# Nanobody design against the DUF5348 domain-containing protein of Ferroacidibacillus organovorans

Target sequence: MTMYYCDHMDRWCVDTGDTPYWLSCGEGFELCVGKLNLPCRIEFAKGWYIIVNDVALALMEHRRYLITLN

Starting nanobody, numbered sequentially along the chain: EVQLVESGGGLVQPGGSLRLSCAASGRTSSIGAMAWFRQAPGQEREFVAGILLSAGLTLYADSVRGRFTNSRDNSKNTLYLQMNSLRAEDTAVYYCAAVPNSSDLFFVLEDEMDYWGQGTLVTVSS

Predicted starting complex, target first:
């Protein structure tokens, strides 16, 4: 599944193939990059970011991220 | 331009240890991430360990987590890979790679890397 930023909603949306799923602040999922599946949590504080291995990373609004919902 | 030179490869027994070094030179201030990849004969090149410099985030492939430690000496622009509890499956050519400017988690993908070293051979054999 792919998550992307919806500017007019100021929310990150997951494309499930059917109905769009809106991610909530504090929600956990796995981020898929290459062969790595990284447990992470999405958060909001003056902007959206994720927590990976206790490190905060800004989300790039123009980028689509491959994820697995838990 | 950035030049990367690996060293520290060699022959080691199973359960042994090696430390690989990757010395970066040139326009090193532009480096956003550095990583180690490896390629065994007949295999695709795979991510081993890397560090995203802006956030201080270090990531490991599952196959090496707990055995390998990635670290960096900022004063020398050198990336180290400490390899402990080596197994025959760790036998490969190990490559250092770097990408300029901050990139988020995509530094684990070899296609995102701009600079590559020549590789250093690690052989784990009885």
């Amino acid at each position: 599944m792919t998550m992307y930023y919806c500017d007019h909603m100021d929310r990150w949306c997951v494309d499930t193939g059917d109905t769009p799923y809106w991610l909530s602040c504090g929600e956990g999922f796995e981020l898929c990059v290459g062969k790595l599946n990284l447990p992470c949590r999405i958060e909001f504080a003056k902007g959206w970011y994720i927590i990976v291995n206790d490190v905060a990373l800004a989300l790039m609004e123009h980028r689509r991220y491959l994820i697995t919902l838990n | 331009e950035v030049q990367l030179v690996e060293s520290g490869g060699g022959l080691v027994q199973p359960g042994g240890s090696l430390r690989l070094s990757c010395a970066a030179s040139g326009r090193t201030s532009s480096i956003g991430a550095m990583a180690w990849f490896r390629q065994a004969p007949g295999q695709e090149r795979e991510f081993v360990a890397g560090i995203l410099l802006s956030a201080g985030l270090t990531l490991y492939a599952d196959s090496v987590r707990g055995r390998f430690t990635n670290s960096r000496d900022n004063s020398k622009n050198t990336l180290y890979l400490q390899m402990n509890s080596l197994r025959a499956e760790d036998t490969a050519v190990y490559y250092c790679a770097a990408v300029p400017n901050s990139s988020d988690l995509f530094f684990v993908l070899e296609d995102e890397m701009d600079y590559w070293g020549q590789g250093t051979l690690v052989t784990v054999s009885s």

All structures and binding effects described here were computed, and only experiments could confirm them.

## Round 1: methionine in place of Leu59

Computed binding went down with methionine in place of the binder's Leu59. This CDR2 leucine had rested against target Leu36 and Leu38, whereas the variant had no reliable binding pose. A compact, branched side chain probably suited those leucines better than a flexible one.

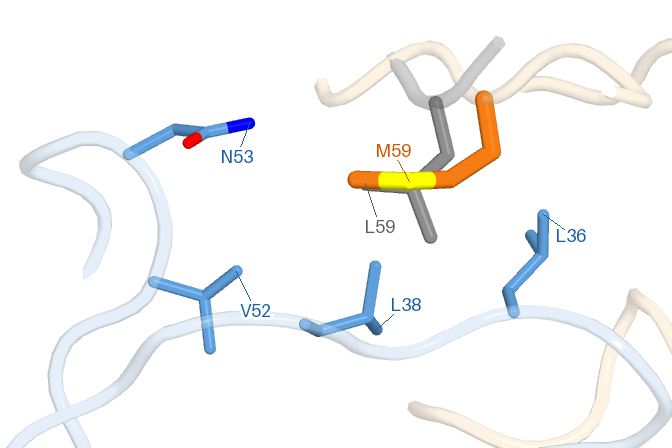
Binder Leu59 (gray) and its methionine replacement (orange), with target Leu36 and Leu38 in blue. The close-ups each come from a single predicted structure, whose polar contacts are dashed; the text goes by what most predictions agree on, which may be fewer bonds.

## Round 2: serine in place of Leu57

Serine in place of the binder's Leu57 was computed to be strongly unfavorable. The CDR2 leucine had covered target Asn53 and Val55, and the variant could not be placed with confidence. Small, polar serine presumably offered the valine too little nonpolar surface.

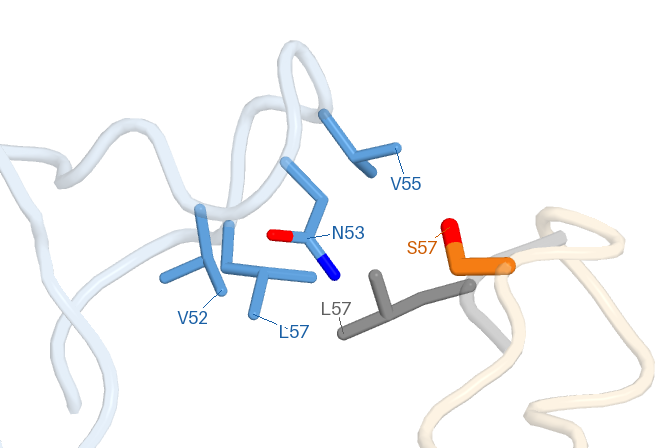
Serine at binder position 57, overlaid on the earlier pose, near target Asn53 and Val55.

## Round 3: isoleucine in place of Leu105

Isoleucine in place of Leu105 in CDR3 was superior by the score and was carried forward. It kept the leucine's contacts with target Leu31, Leu38 and Leu57 and also reached Val33. Elsewhere, binder Glu112 gained a salt bridge to target Arg63. The two side chains are the same size, so branching nearer the backbone probably fitted this hydrophobic patch better.

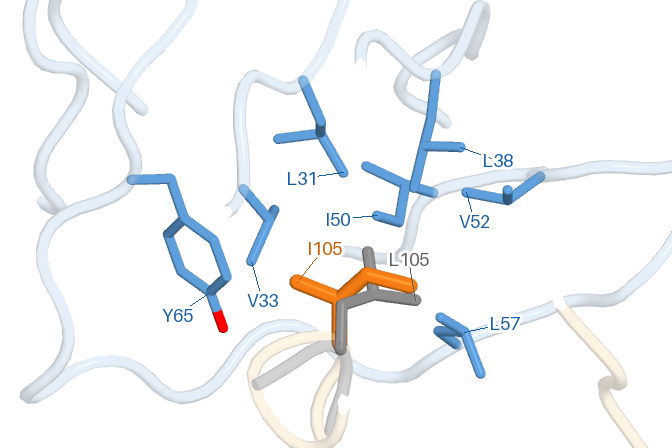
Isoleucine replacing binder Leu105 among target Leu31, Val33, Leu38 and Leu57.

## Round 4: Asp104 to leucine, Phe106 to tryptophan, Leu109 to aspartate

Leucine, tryptophan and aspartate in place of CDR3 Asp104, Phe106 and Leu109 sent computed binding far down. Asp104 had touched target Met60 and hydrogen-bonded to Tyr65, while binder Phe106 and Leu109 shared target Val33. No dependable pose remained. The lost hydrogen bond, the larger ring or a charge beside valine could each have contributed.

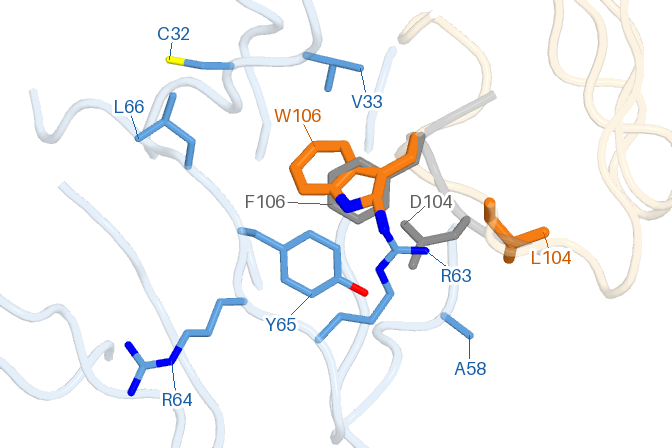
New binder Trp106 and Leu104, with target Val33, Arg63 and Tyr65.

## Round 5: Ser103 to isoleucine, Asp104 to leucine, Leu109 to phenylalanine

Isoleucine, leucine and phenylalanine in place of CDR3 Ser103, Asp104 and Leu109 were expected to reduce affinity greatly. The binder shifted: Leu104 lay on target Ala58, without the hydrogen bond to Tyr65, and binder Phe109 met target Val33, Arg63 and Tyr65. Binder Ile105 and Phe106 lost their hold on that valine. New contacts, including a salt bridge from binder Glu46 to target Lys35, evidently did not compensate.

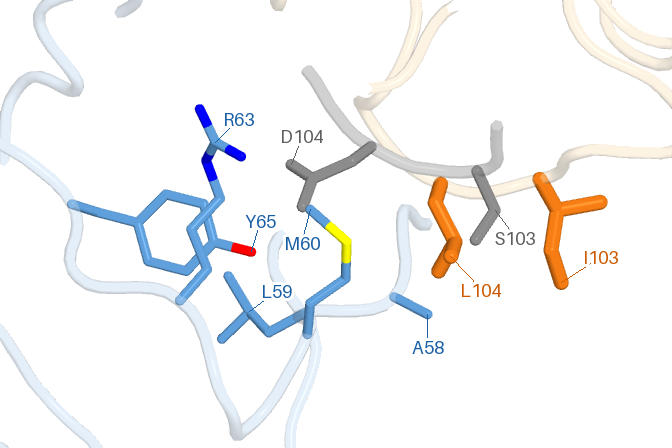
New binder Leu104 and Ile103, with target Ala58, Met60 and Tyr65.

## Round 6: Val108 to leucine, Leu109 and Glu112 to alanine

With leucine in place of Val108 and alanine in place of both Leu109 and Glu112, the binder was far inferior by the score. The first two CDR3 residues had leaned on target Val33, and the glutamate had paired with target Arg63. The pose became uncertain, perhaps because the alanines removed both nonpolar cover and a charge pair.

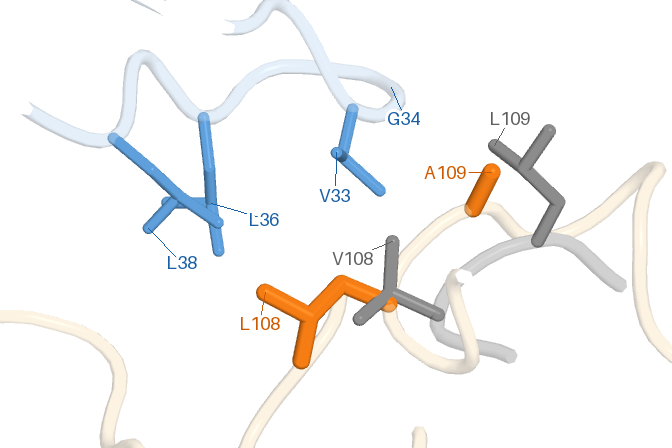
New binder Leu108 and Ala109, with target Val33 and Leu36.

## Round 7: Leu57 and Val108 to threonine, Asp104 to asparagine

Threonine in place of binder Leu57 and Val108, with asparagine in place of Asp104, was computed to be highly unfavorable. The original residues had met target Val55, Val33 and the Met60–Tyr65 region, respectively. No convincing complex emerged. Hydroxyls beside the target's valines may have been costly, as may the loss of the aspartate's charge.

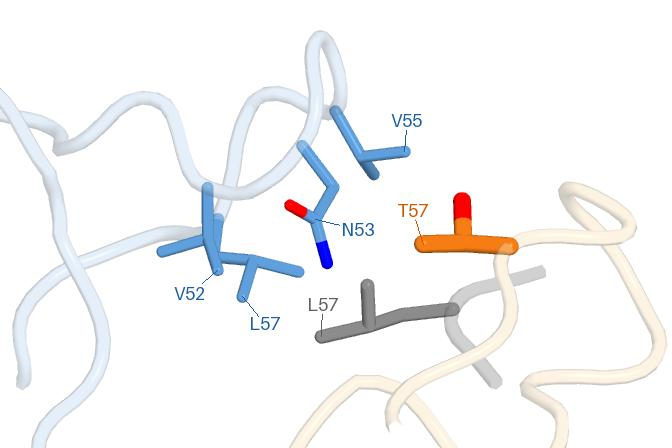
Threonine replacing binder Leu57, with target Val55 and Leu57.

## Round 8: Leu52 to tryptophan, Asp104 and Phe106 to asparagine

Computed binding dropped steeply with tryptophan in place of binder Leu52 and asparagine in place of Asp104 and Phe106. Leu52, in CDR2, had only grazed target Leu57, while both CDR3 residues had engaged target Tyr65. Without a trustworthy pose, the effect of added bulk could not be separated from that of the altered loop.

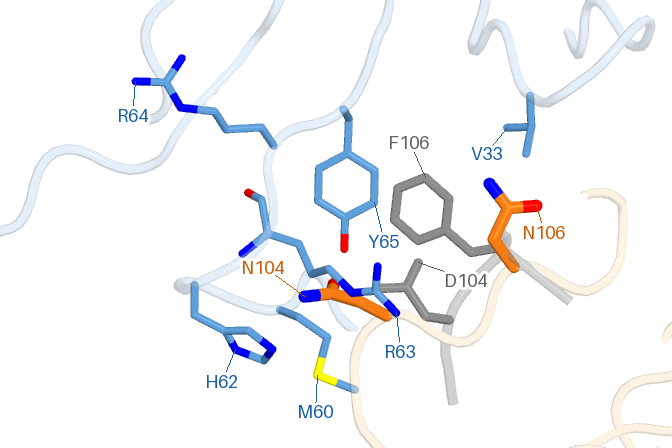
New binder Asn104 and Asn106, overlaid on the earlier pose, near target Arg63 and Tyr65.

## Round 9: Ser103 to threonine, Phe106 to histidine, Val108 to alanine

Threonine, histidine and alanine in place of CDR3 Ser103, Phe106 and Val108 were expected to enhance affinity, and all joined Ile105 in the best design so far. His106 gave up the phenylalanine's contact with target Val33, stayed against Arg63 and Tyr65, and added a hydrogen bond to the arginine. Binder Thr103, like the serine, only brushed target Met60, and binder Ala108 drew back from target Val33. A polar ring plausibly suited the arginine, but no single replacement could be credited.

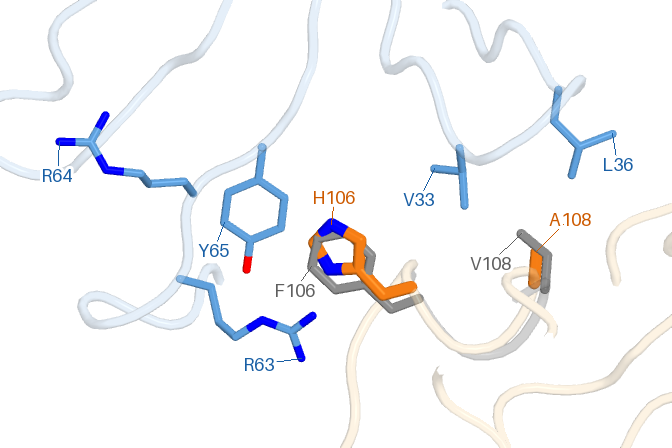
New binder His106 and Ala108, with target Val33, Arg63 and Tyr65.

## Round 10: leucine in place of Pro100

Leucine in place of the binder's Pro100 left computed binding essentially unchanged and was not adopted in this round. Neither side chain made steady contact with the target from this CDR3 position.

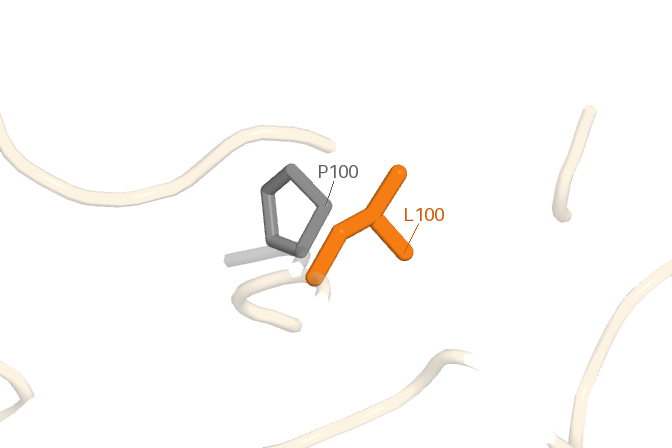
Leucine replacing binder Pro100, with no target residue close enough to draw.

## Round 11: Thr103 to alanine, His106 to phenylalanine, Leu109 to serine

Alanine, phenylalanine and serine in place of binder Thr103, His106 and Leu109 proved far inferior by the score. The variant had no well-defined pose. Phenylalanine could not supply the histidine's hydrogen bond to target Arg63, and the smaller side chains at 103 and 109 probably offered less to target Met60 and Val33.

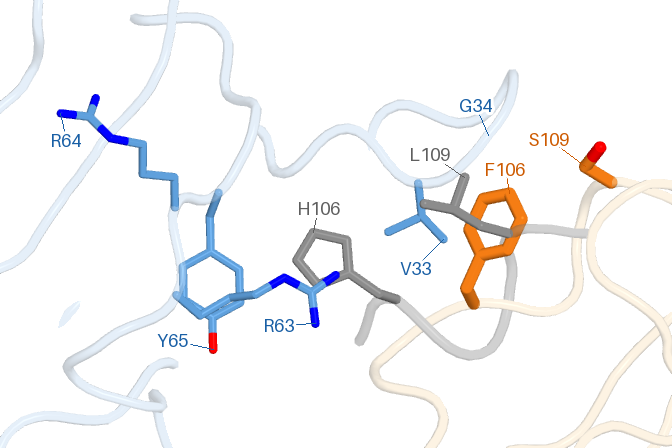
New binder Phe106 and Ser109, with target Val33, Arg63 and Tyr65.

## Round 12: glutamine in place of Asp104

Glutamine in place of the binder's Asp104 was expected to reduce affinity sharply. The aspartate had sat against target Met60, with a salt bridge to Arg63 and a hydrogen bond to Tyr65. This lone replacement left the pose unresolved, suggesting that the site needed the negative charge, the short reach or both.

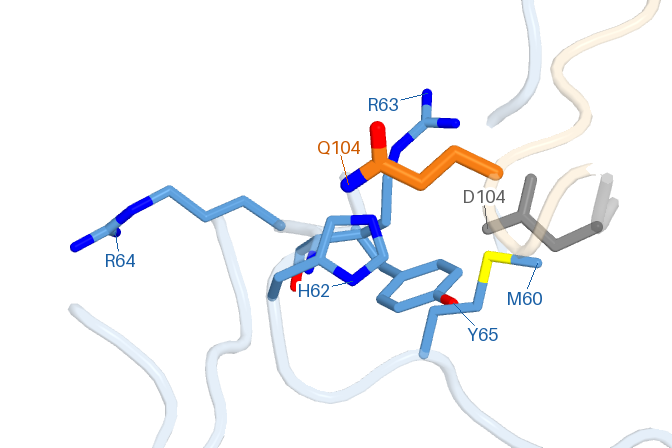
Glutamine at binder position 104, overlaid on the earlier pose, near target Met60, Arg63 and Tyr65.

## Round 13: alanine in place of Thr103

Alanine in place of the binder's Thr103 was computed to be very unfavorable even on its own, and gave no credible pose. The threonine's faint contact with target Met60 did not explain so large a loss. It may instead have helped shape the loop carrying binder Asp104 and Ile105.

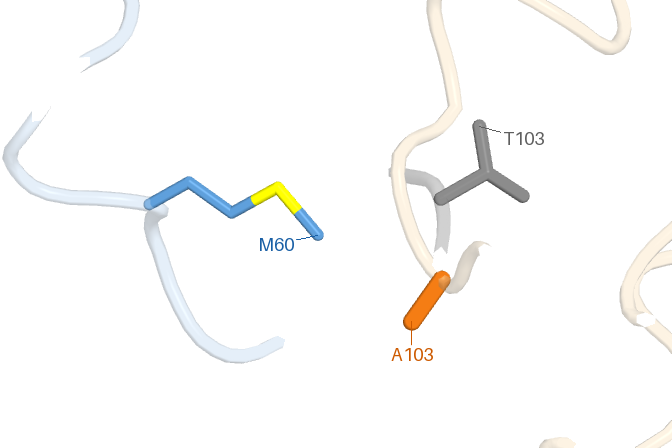
Alanine at binder position 103, overlaid on the earlier pose, near target Met60.

## Round 14: Thr103 to serine, Ile105 to leucine, His106 to phenylalanine

Restoring serine, leucine and phenylalanine in place of binder Thr103, Ile105 and His106 brought computed binding far down. Leu105 kept target Leu31 and Leu57 but lost Val33, Leu38 and Tyr65. The hydrogen bonds from binder positions 104 and 106 to target Tyr65 and Arg63 also disappeared. Ala108, the only remaining change from the start, could not sustain the gains alone.

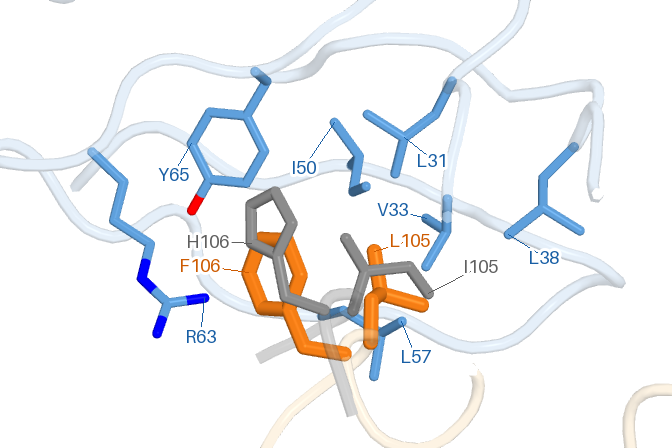
Restored binder Leu105 and Phe106, with target Leu31, Leu57, Arg63 and Tyr65.

## Round 15: Thr103 to serine, Ile105 to leucine, Ala108 to valine

A binder with serine, leucine and valine in place of Thr103, Ile105 and Ala108 was markedly inferior by the score. Val108 regained firm contact with target Val33, but binder Leu105 missed target Val33 and Tyr65, and binder Asp104 no longer pressed against that tyrosine. His106 was still present, so it too appeared insufficient without its neighbors.

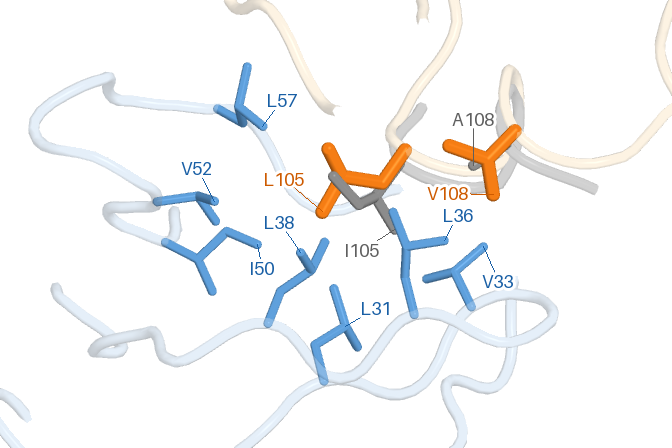
Restored binder Leu105 and Val108, with target Leu31, Val33, Leu38 and Leu57.

## Round 16: Leu53 to valine, Pro100 to leucine, Asp114 to glutamate

Computed binding went up with valine in place of Leu53 in CDR2, and leucine and glutamate in place of Pro100 and Asp114 in CDR3. All were kept. None of these positions steadily touched the target before or after, although packing against target Arg63 passed from binder His106 to Asp104. The contacts left the gain unexplained, and Leu100 alone had been neutral.

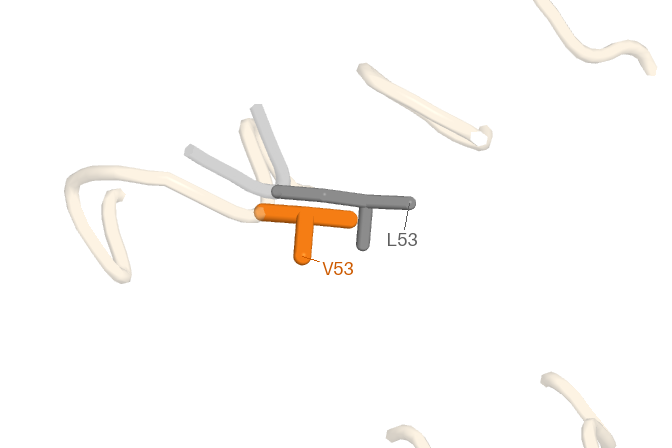
Valine replacing binder Leu53, with no target residue near enough to show.

## Round 17: Ser102 to methionine, Leu109 to isoleucine, Glu112 to tyrosine

Methionine, isoleucine and tyrosine in place of CDR3 Ser102, Leu109 and Glu112 were computed to be unfavorable. Ile109 still met target Val33, while binder Met102 lost the serine's light touch on target Met60. Binder Tyr112 traded the salt bridge with target Arg63 for a hydrogen bond, and binder His106 lost its own bond to that arginine. Poorer pairing there was a plausible cause.

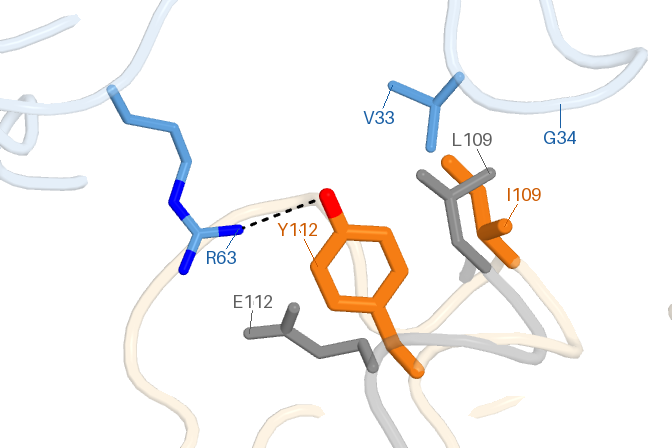
New binder Ile109 and Tyr112, with target Val33 and Arg63.

## Round 18: Leu59 to methionine, Asp104 to tyrosine, Ala108 to asparagine

Methionine, tyrosine and asparagine in place of binder Leu59, Asp104 and Ala108 were expected to reduce affinity substantially, and no reliable pose was found. Met59 had already been unfavorable alone. Tyrosine removed the charge that paired with target Arg63, and asparagine put a polar group where alanine had skimmed target Val33 and Leu36.

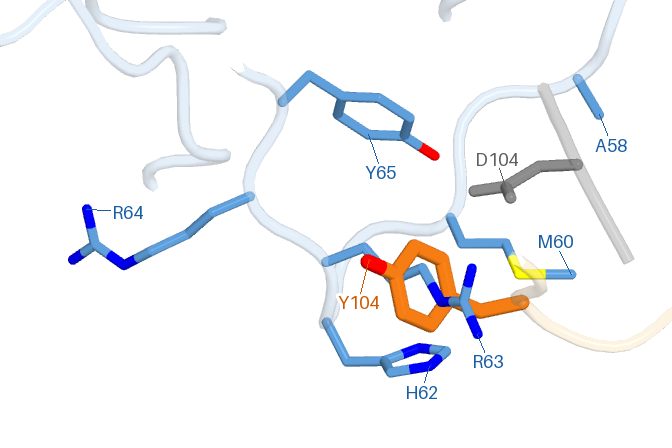
Tyrosine at binder position 104, overlaid on the earlier pose, near target Met60, Arg63 and Tyr65.

## The final design and what the predictions favored

The best design came from round 16 and carried Val53, Leu100, Thr103, Ile105, His106, Ala108 and Glu114. It was far superior to the start by the score, with moderate confidence in its predicted interface.

Final sequence: EVQLVESGGGLVQPGGSLRLSCAASGRTSSIGAMAWFRQAPGQEREFVAGILVSAGLTLYADSVRGRFTNSRDNSKNTLYLQMNSLRAEDTAVYYCAAVLNSTDIHFALEDEMEYWGQGTLVTVSS

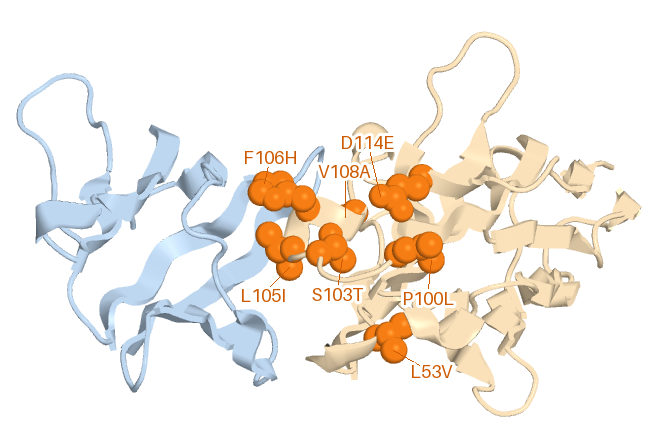
The final complex, with the target pale blue, the binder pale orange and side chains changed from the start as orange spheres.

The predictions favored nonpolar, mostly branched side chains against the target's strands. Isoleucine at binder position 105 spanned target Leu31, Val33, Leu38, Leu57 and Tyr65. Around it, binder Leu57 covered target Val55 and Leu57, binder Leu59 and framework Phe47 shared target Leu36, and binder Leu109 met target Val33.

Near target Arg63 and Tyr65, they favored polar partners on the binder: a short acid at 104, a hydrogen-bonding ring at 106 and glutamate at 112, with threonine nearby at 103. The evidence for positions 106, 109 and 112 came only from combined replacements.

The clearest choices to avoid in the binder were serine at 57, methionine at 59, alanine at 103 and glutamine at 104. Every variant that gave up Asp104 had far lower computed binding.